# Tuning a nanobody against a RelE/ParE family toxin

A phenylalanine sits on a helix of the target, among leucine, alanine and tyrosine side chains that form a greasy patch edged by acidic residues. The target is a type II toxin-antitoxin system RelE/ParE family toxin from Alphaproteobacteria, and the binder is a nanobody.

Target sequence: MGYRFSEQALNDADALYQSSLDQFGPRAAERYFAFMLNAAQFAADHPLASPERTGSSIPLRVRYFGAHLLVYQTVEGGIVIQRIFHQNQDWFDLL

Starting nanobody: EVQLQASGGGLVQAGGSLRLSCAASGSIIMFLYMAWYRQSPGKERELVAKSFTTGTEYADSVKGRFTISNDAAKNTVDLQMNSLKPEDTAVYYCNAFYLGRRGGRLRQEEVWGQGTQVTVSS

Here is the predicted structure of the unmutated complex.
């Protein structure tokens, strides 16, 4: 099963990469991105392992990695990662 | 722009070995996966092996004989092919899905290399 990033998720990932680079340097930023990609692949391989987040008709799921989370939607053949948020954001309200 | 260059094909006798190499060039931050596909005349292109961040996958027909490996320092993915059979004869294509920068922006892209011919004689 595969995964893709939405355009907004790519913008979120880019901001995350730059922040990680600035705070922790290039090796740490690359390791954290690898950690993110492992979480994305896990979600793609087990798309129903995370419970659906409800409160509306939006069919979204989350997968945590480190201090962040992936917001994703299942699709035929895998998942689409819609957003990447820091766990301390009010991310549910930003959806 | 990212390009893939495949090498290592050739003619080999059945039972022999070959090592294919795929070198990536260009602005790459991280691979989502790298893969080898093959296509024989009159057949559809098929996955041979795939290397992604959490593991590897192999076609049933090559399990135990082929090994995919990558070298992040060299931006390469190799396919070690042992115990080759005439039915392994095909054009082999490397493929990658990656995160990189284009125009200063983070992009996810798929890219294919040109094929390299593998011919296994009986």
């Amino acid at each position: 099963m595969g995964y893709r990033f939405s355009e907004q998720a790519l913008n979120d990932a880019d901001a995350l990469y730059q922040s990680s680079l600035d705070q922790f340097g290039p090796r740490a930023a690359e390791r954290y991105f690898a950690f993110m990609l492992n979480a994305a692949q896990f979600a793609a391989d087990h798309p129903l392992a995370s419970p659906e987040r409800t409160g509306s008709s939006i069919p979204l799921r989350v997968r945590y990695f480190g201090a962040h989370l992936l917001v994703y939607q299942t699709v035929e053949g895998g998942i689409v990662i819609q957003r990447i948020f820091h766990q301390n954001q009010d991310w549910f309200d930003l959806l | 722009e990212v390009q893939l260059q495949a090498s290592g094909g050739g003619l080999v006798q059945a039972g022999g070995s070959l090592r294919l190499s795929c070198a990536a060039s260009g602005s790459i931050i991280m691979f989502l996966y790298m893969a080898w596909y093959r296509q024989s005349p009159g057949k559809e292109r098929e996955l041979v092996a795939k290397s992604f961040t959490t593991g590897t996958e192999y076609a049933d027909s090559v399990k135990g004989r082929f090994t995919i490996s990558n070298d992040a320092a060299k931006n390469t993915v190799d396919l070690q092919m042992n115990s080759l059979k005439p039915e392994d004869t095909a054009v082999y294509y490397c493929n990658a899905f990656y995160l990189g920068r284009r125009g200063g922006r983070l992009r996810q892209e798929e890219v294919w290399g040109q094929g390299t011919q593998v011919t296994v004689s009986s």

Nothing here has been measured: every structure and outcome comes from a predictive model. Numbering runs sequentially along each chain, without an antibody scheme.

At the start, the binder's I29, M30, L99 and L106 surround that phenylalanine, target F33. Binder R101 pairs with target D14, and binder Q108 hydrogen-bonds to the backbone of target F5. Each round changes the baseline, the best design so far.

## Round 1: T53Y

If the binder takes on T53Y in CDR2, its engagement will likely be impaired. The threonine hydrogen-bonds to target N38, whereas the tyrosine rests against target A34. Binder T54 also loses target Q41, and a new salt bridge from binder R105 to target E7 apparently cannot compensate. The baseline stays.

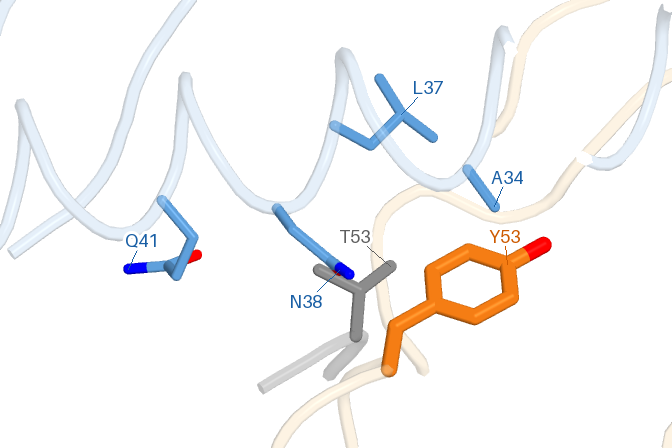
T53Y beside target A34, L37, N38 and Q41, with the old side chain gray, the new one orange and target residues blue. The close-ups each come from a single predicted structure, whose polar contacts are dashed; only those that persist from model to model count as bonds in the text.

## Round 2: Y33M

With Y33M in CDR1, predicted binding is stronger. The tyrosine has no steady partner, but the flexible methionine reaches target M1. Binder L32 and F97 join it there, though L32 leaves target Y3. This small hydrophobic cluster may explain the gain, and Y33M enters the baseline.

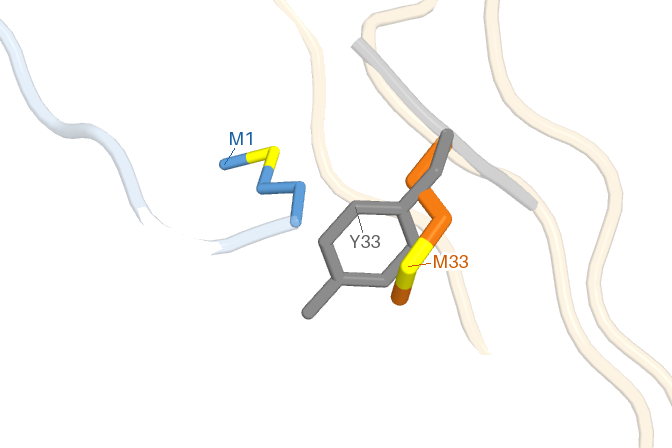
Y33M near target M1.

## Round 3: I29Y and F97Y

The model suggests that I29Y in CDR1 with F97Y in CDR3 greatly diminishes binding. In the baseline, I29 touches target Y17 and F33, and F97 touches target M1. Both changes add hydroxyls at greasy contacts, but the variant cannot be placed reliably, so the cause is uncertain. Both are dropped.

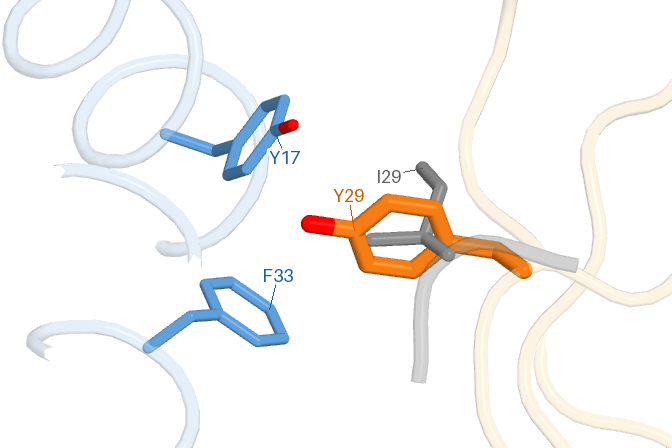
I29Y with target Y17 and F33.

## Round 4: I29M

Following I29M, the binder is expected to bind about as strongly as before. Methionine keeps isoleucine's contacts with target Y17 and F33, suggesting that another nonaromatic hydrophobic side chain can serve here. The baseline keeps I29.

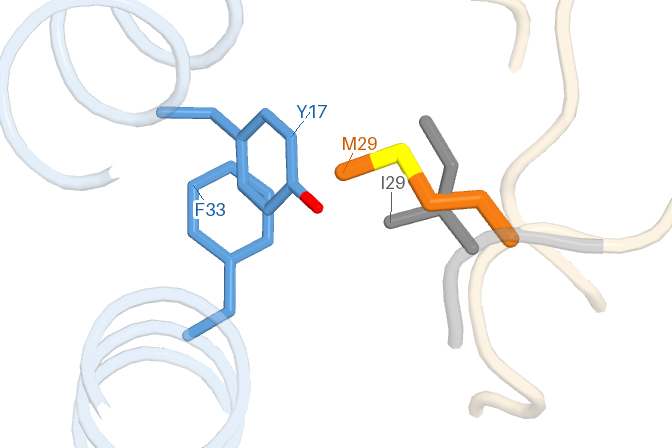
I29M against target Y17 and F33.

## Round 5: R107Y

R107Y in CDR3 makes predicted binding deteriorate sharply. The arginine only grazes target E7 and L10, and the tyrosine grazes L10, which explains little. The damage may be indirect, since binder I29 loses target F33 and binder L106 loses target L10. The change is discarded.

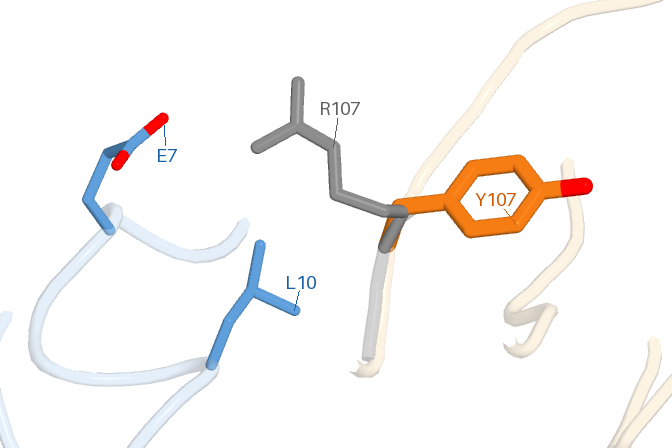
R107Y near target E7 and L10.

## Round 6: T53R and L106F

The modelled effect of T53R with L106F in CDR3 is weaker engagement. R53 trades the hydrogen bond to target N38 for contact with A34 and L37. The larger ring at 106 keeps target A13, D14 and F33 but swaps L10 for Y17. Either change could be responsible, and neither is kept.

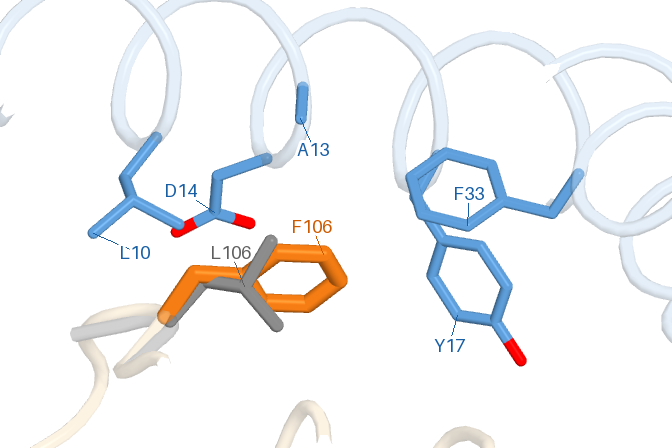
L106F among target L10, A13, D14, Y17 and F33.

## Round 7: L32M and L106G

If the binder takes on L32M in CDR1 and L106G, its engagement will likely be severely impaired. L32 touches target M1 and L37, while L106 spans target L10, A13, D14 and F33. Glycine would leave that space empty, a plausible cause, though the paired changes yield no dependable complex to inspect. The baseline stands.

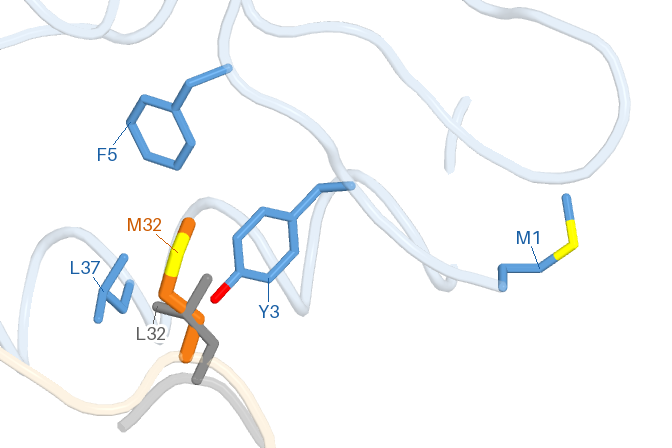
L32M with target M1, Y3, F5 and L37.

## Round 8: T54N and L106K

With T54N in CDR2 and L106K in place, predicted binding is far weaker, and the model cannot settle on an arrangement. T54 normally touches target Q41. Lysine at 106 would put a charge into a largely hydrophobic site, which may be costly even beside target D14, but its effect is not isolated. Both are dropped.

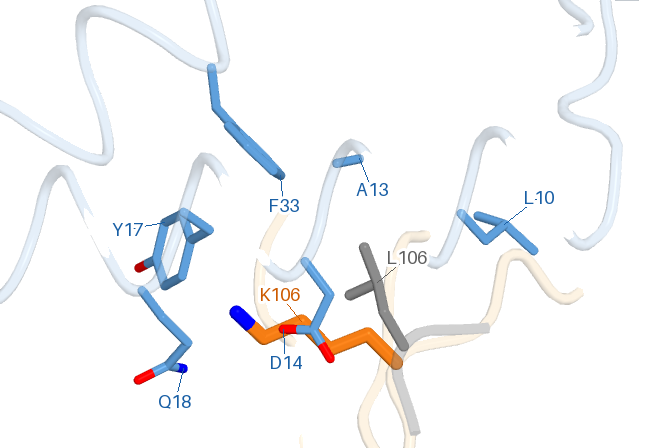
L106K, laid onto the earlier design's pose, with target L10, A13, D14, Y17, Q18 and F33.

## Round 9: T54A and L99I

From what the model says, T54A with L99I in CDR3 likely diminishes binding greatly. Alanine shortens the side chain facing target Q41, and isoleucine moves a branch toward the backbone in a residue facing target F33. Without a trustworthy structure, these modest changes leave the large loss unexplained. Neither is retained.

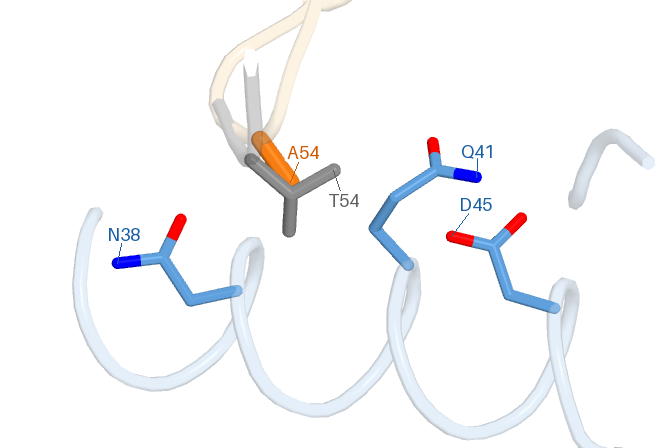
T54A near target N38, Q41 and D45.

## Round 10: I29L and L32M

Following I29L and L32M, the binder is predicted to bind more strongly. L29 keeps target Y17 and F33. M32 keeps target M1 and exchanges L37 for the strand residues Y3 and F5, while binder Q108 gains contact with F5. Fuller coverage of the strand may help, although neither change is tested alone. Both enter the baseline.

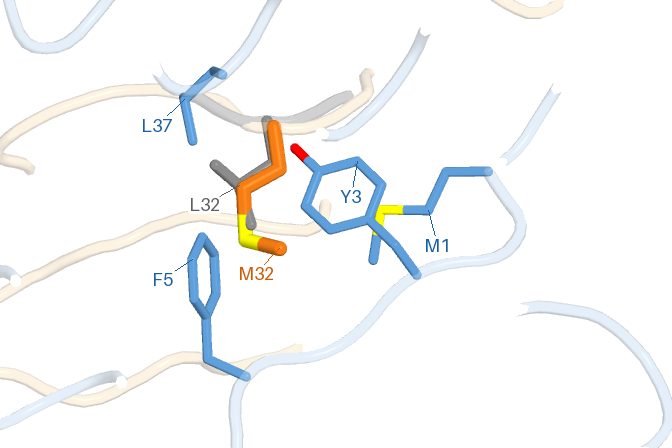
L32M beside target M1, Y3, F5 and L37.

## Round 11: F31L and Q108L

Under F31L in CDR1 and Q108L in CDR3, computed binding deteriorates steeply. F31 only brushes target L37, but Q108 lies along target R4, F5 and L10 and hydrogen-bonds to the F5 backbone. A leucine side chain cannot form such a bond, making it the likelier culprit, though no reliable structure confirms this. Both are discarded.

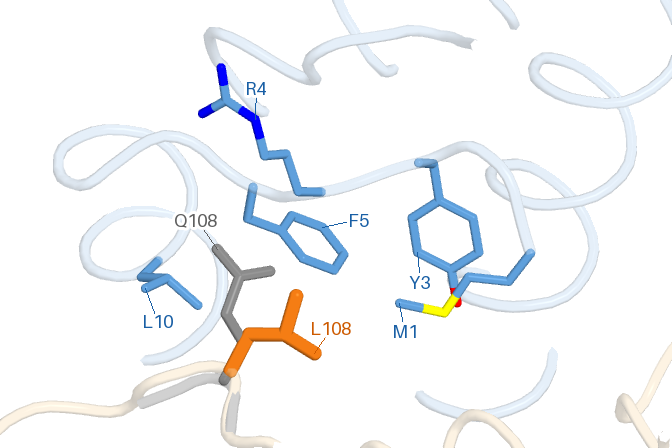
Q108L, laid onto the earlier design's pose, with target M1, Y3, R4, F5 and L10.

## Round 12: T53Y

On the present baseline, T53Y leaves modelled engagement about the same. This time the tyrosine covers target A34, L37 and N38, and a backbone hydrogen bond preserves the link to N38. Binder T54 also gains target F42. The retained link may explain the contrast with round 1, but the baseline keeps T53.

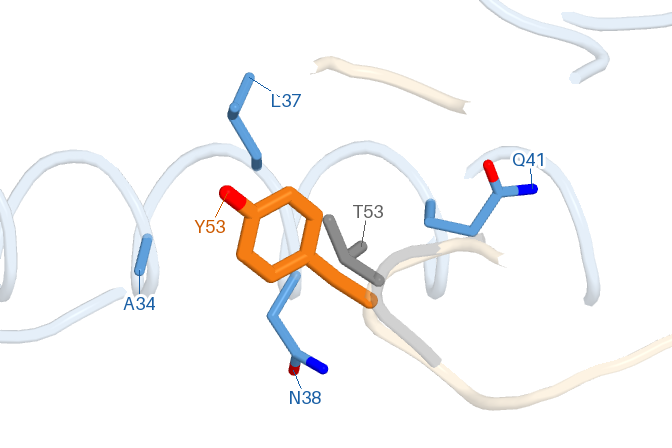
T53Y with target A34, L37, N38 and Q41.

## Round 13: F31G and T53A

If the binder takes on F31G and T53A, its engagement will likely be impaired. Position 31 remains marginal to target L37, while A53 touches target N38 without the hydrogen bond. That loss could matter, as could a looser CDR1 with glycine. Neither change is kept.

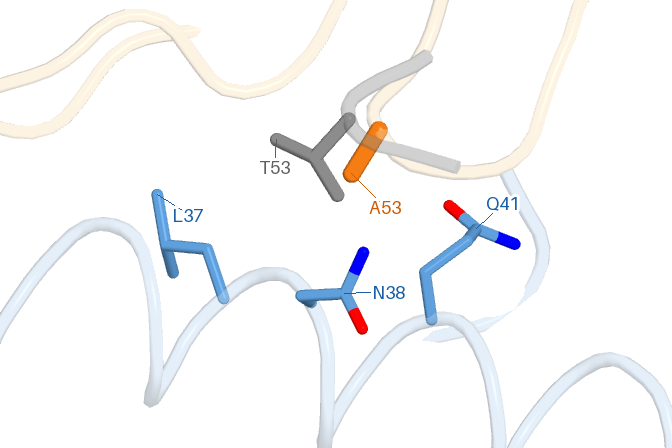
T53A near target L37, N38 and Q41.

## Round 14: L106H

With L106H in place, predicted binding is much weaker. Histidine hydrogen-bonds to target D14 and touches Y17 and F33, but gives up L10 and A13. Binder L29 also loses target Y17 and F33. New polar bonds apparently do not repay the disrupted hydrophobic packing, so L106 stays.

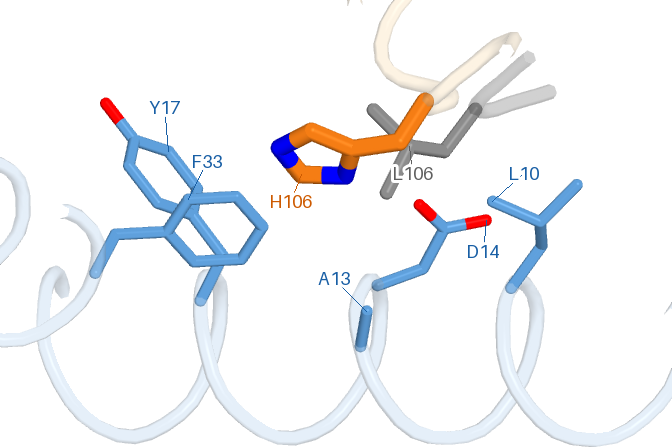
L106H among target L10, A13, D14, Y17 and F33.

## Round 15: R105K

The model indicates that R105K in CDR3 likely has little effect on binding. The arginine skims target E7 and D14, and the lysine finds no steady partner. Binder R107 loses its salt bridge to E7, suggesting that this pairing is dispensable. The baseline is unchanged.

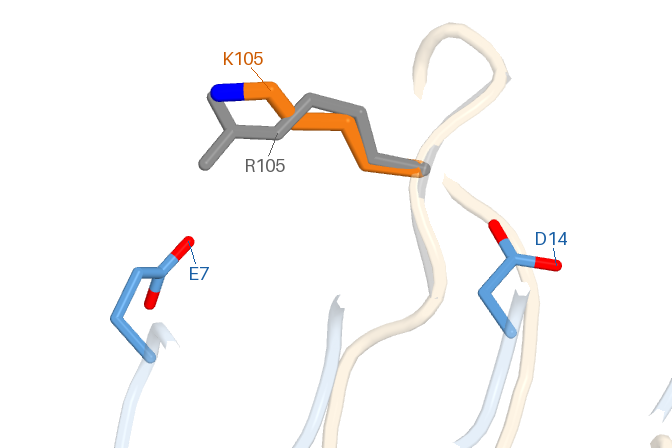
R105K near target E7 and D14.

## Round 16: M33Y and T54V

Following M33Y and T54V, the binder is expected to bind about as well as before. Binder residues 32, 33 and 97 all lose target M1. Valine gives up threonine's contact with target Q41 and hydrogen bond to D45, touching N38 instead. The contacts do not explain why these losses are tolerated. M33 and T54 stay.

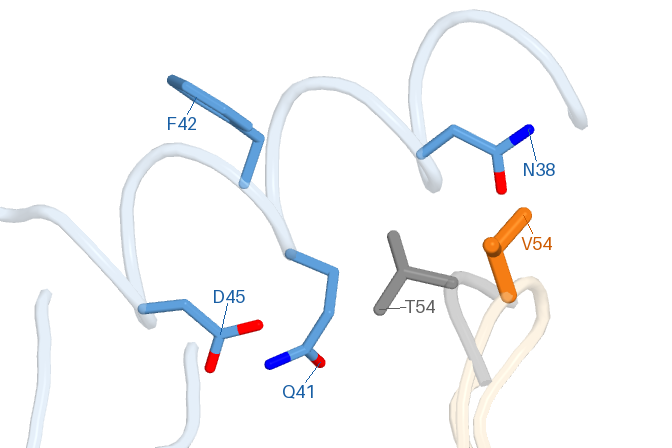
T54V with target N38, Q41, F42 and D45.

## Round 17: R107Y

With R107Y on this baseline, computed binding holds steady. The salt bridge to target E7 goes, and binder M32 and M33 leave target M1, but binder R101 gains target Y17 and a hydrogen bond to Q18. Unlike in round 5, the contacts of binder residues 29 and 106 survive, which may explain the difference. R107 stays.

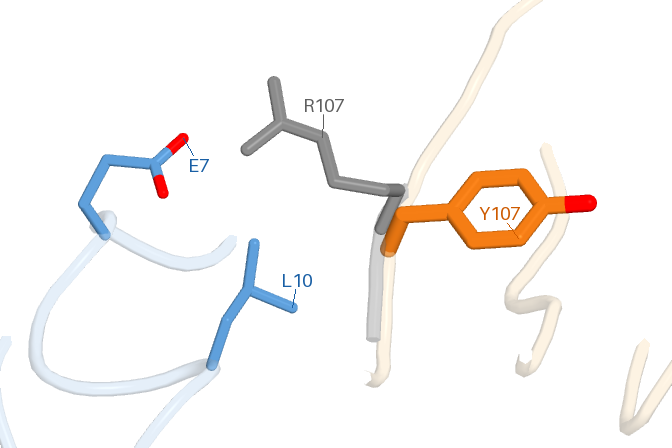
R107Y beside target E7 and L10.

## Round 18: F52K and T53Y

The modelled effect of F52K with T53Y, both in CDR2, is stronger engagement. Lysine gives up phenylalanine's contact with target M1, keeps Q41 and forms a salt bridge with D45. Y53 repeats its round 12 contacts. Since T53Y alone is neutral on this baseline, the gain points to the lysine, at least alongside Y53. Both are kept.

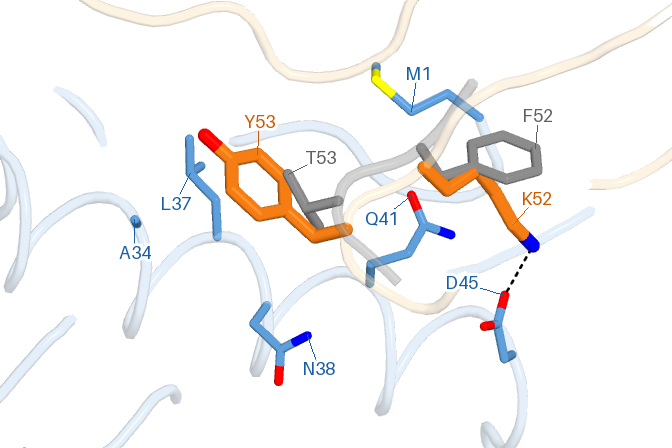
F52K and T53Y with target M1, A34, L37, N38, Q41 and D45.

## The resulting design

The best design carries I29L, L32M, Y33M, F52K and T53Y. It is predicted to bind far better than the start, with a confidently modelled interface.

Final nanobody: EVQLQASGGGLVQAGGSLRLSCAASGSILMFMMMAWYRQSPGKERELVAKSKYTGTEYADSVKGRFTISNDAAKNTVDLQMNSLKPEDTAVYYCNAFYLGRRGGRLRQEEVWGQGTQVTVSS

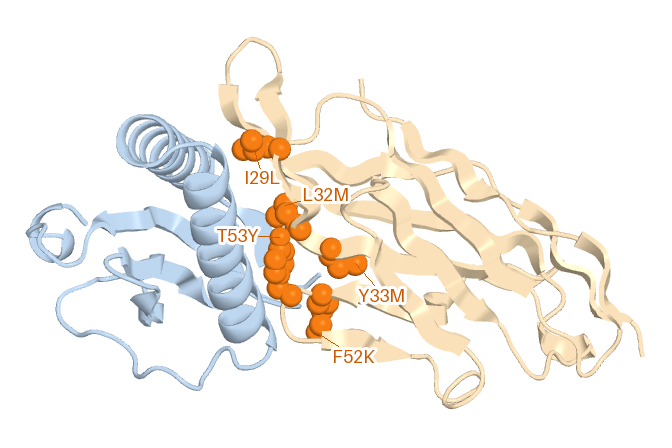
The whole complex, with the target pale blue, the binder pale orange and side chains that differ from the start as orange spheres.

## What this target wants

The predictions favor nonaromatic hydrophobic side chains around target F33, supplied by binder L29, M30, L99 and L106. Leucine at 106 has the clearest support, since every variant replacing it fares worse, including histidine alone.

Along the target's first residues, they favor methionines at binder 32 and 33, though the M1 contacts can be lost without penalty in some variants. They also favor keeping Q108, which bonds to the target F5 backbone.

In CDR2, the favored arrangement is a positive charge at 52 facing target D45 and a residue at 53 that keeps a hydrogen bond to target N38. Binder R101 pairs with target D14 but is never varied, while the salt bridges to target E7 appear less important.

The predictions argue against polar, charged or tiny residues at 106, and against gaining a peripheral contact at the expense of the hydrophobic center. As T53Y and R107Y show, a change's predicted effect can depend on the rest of the binder.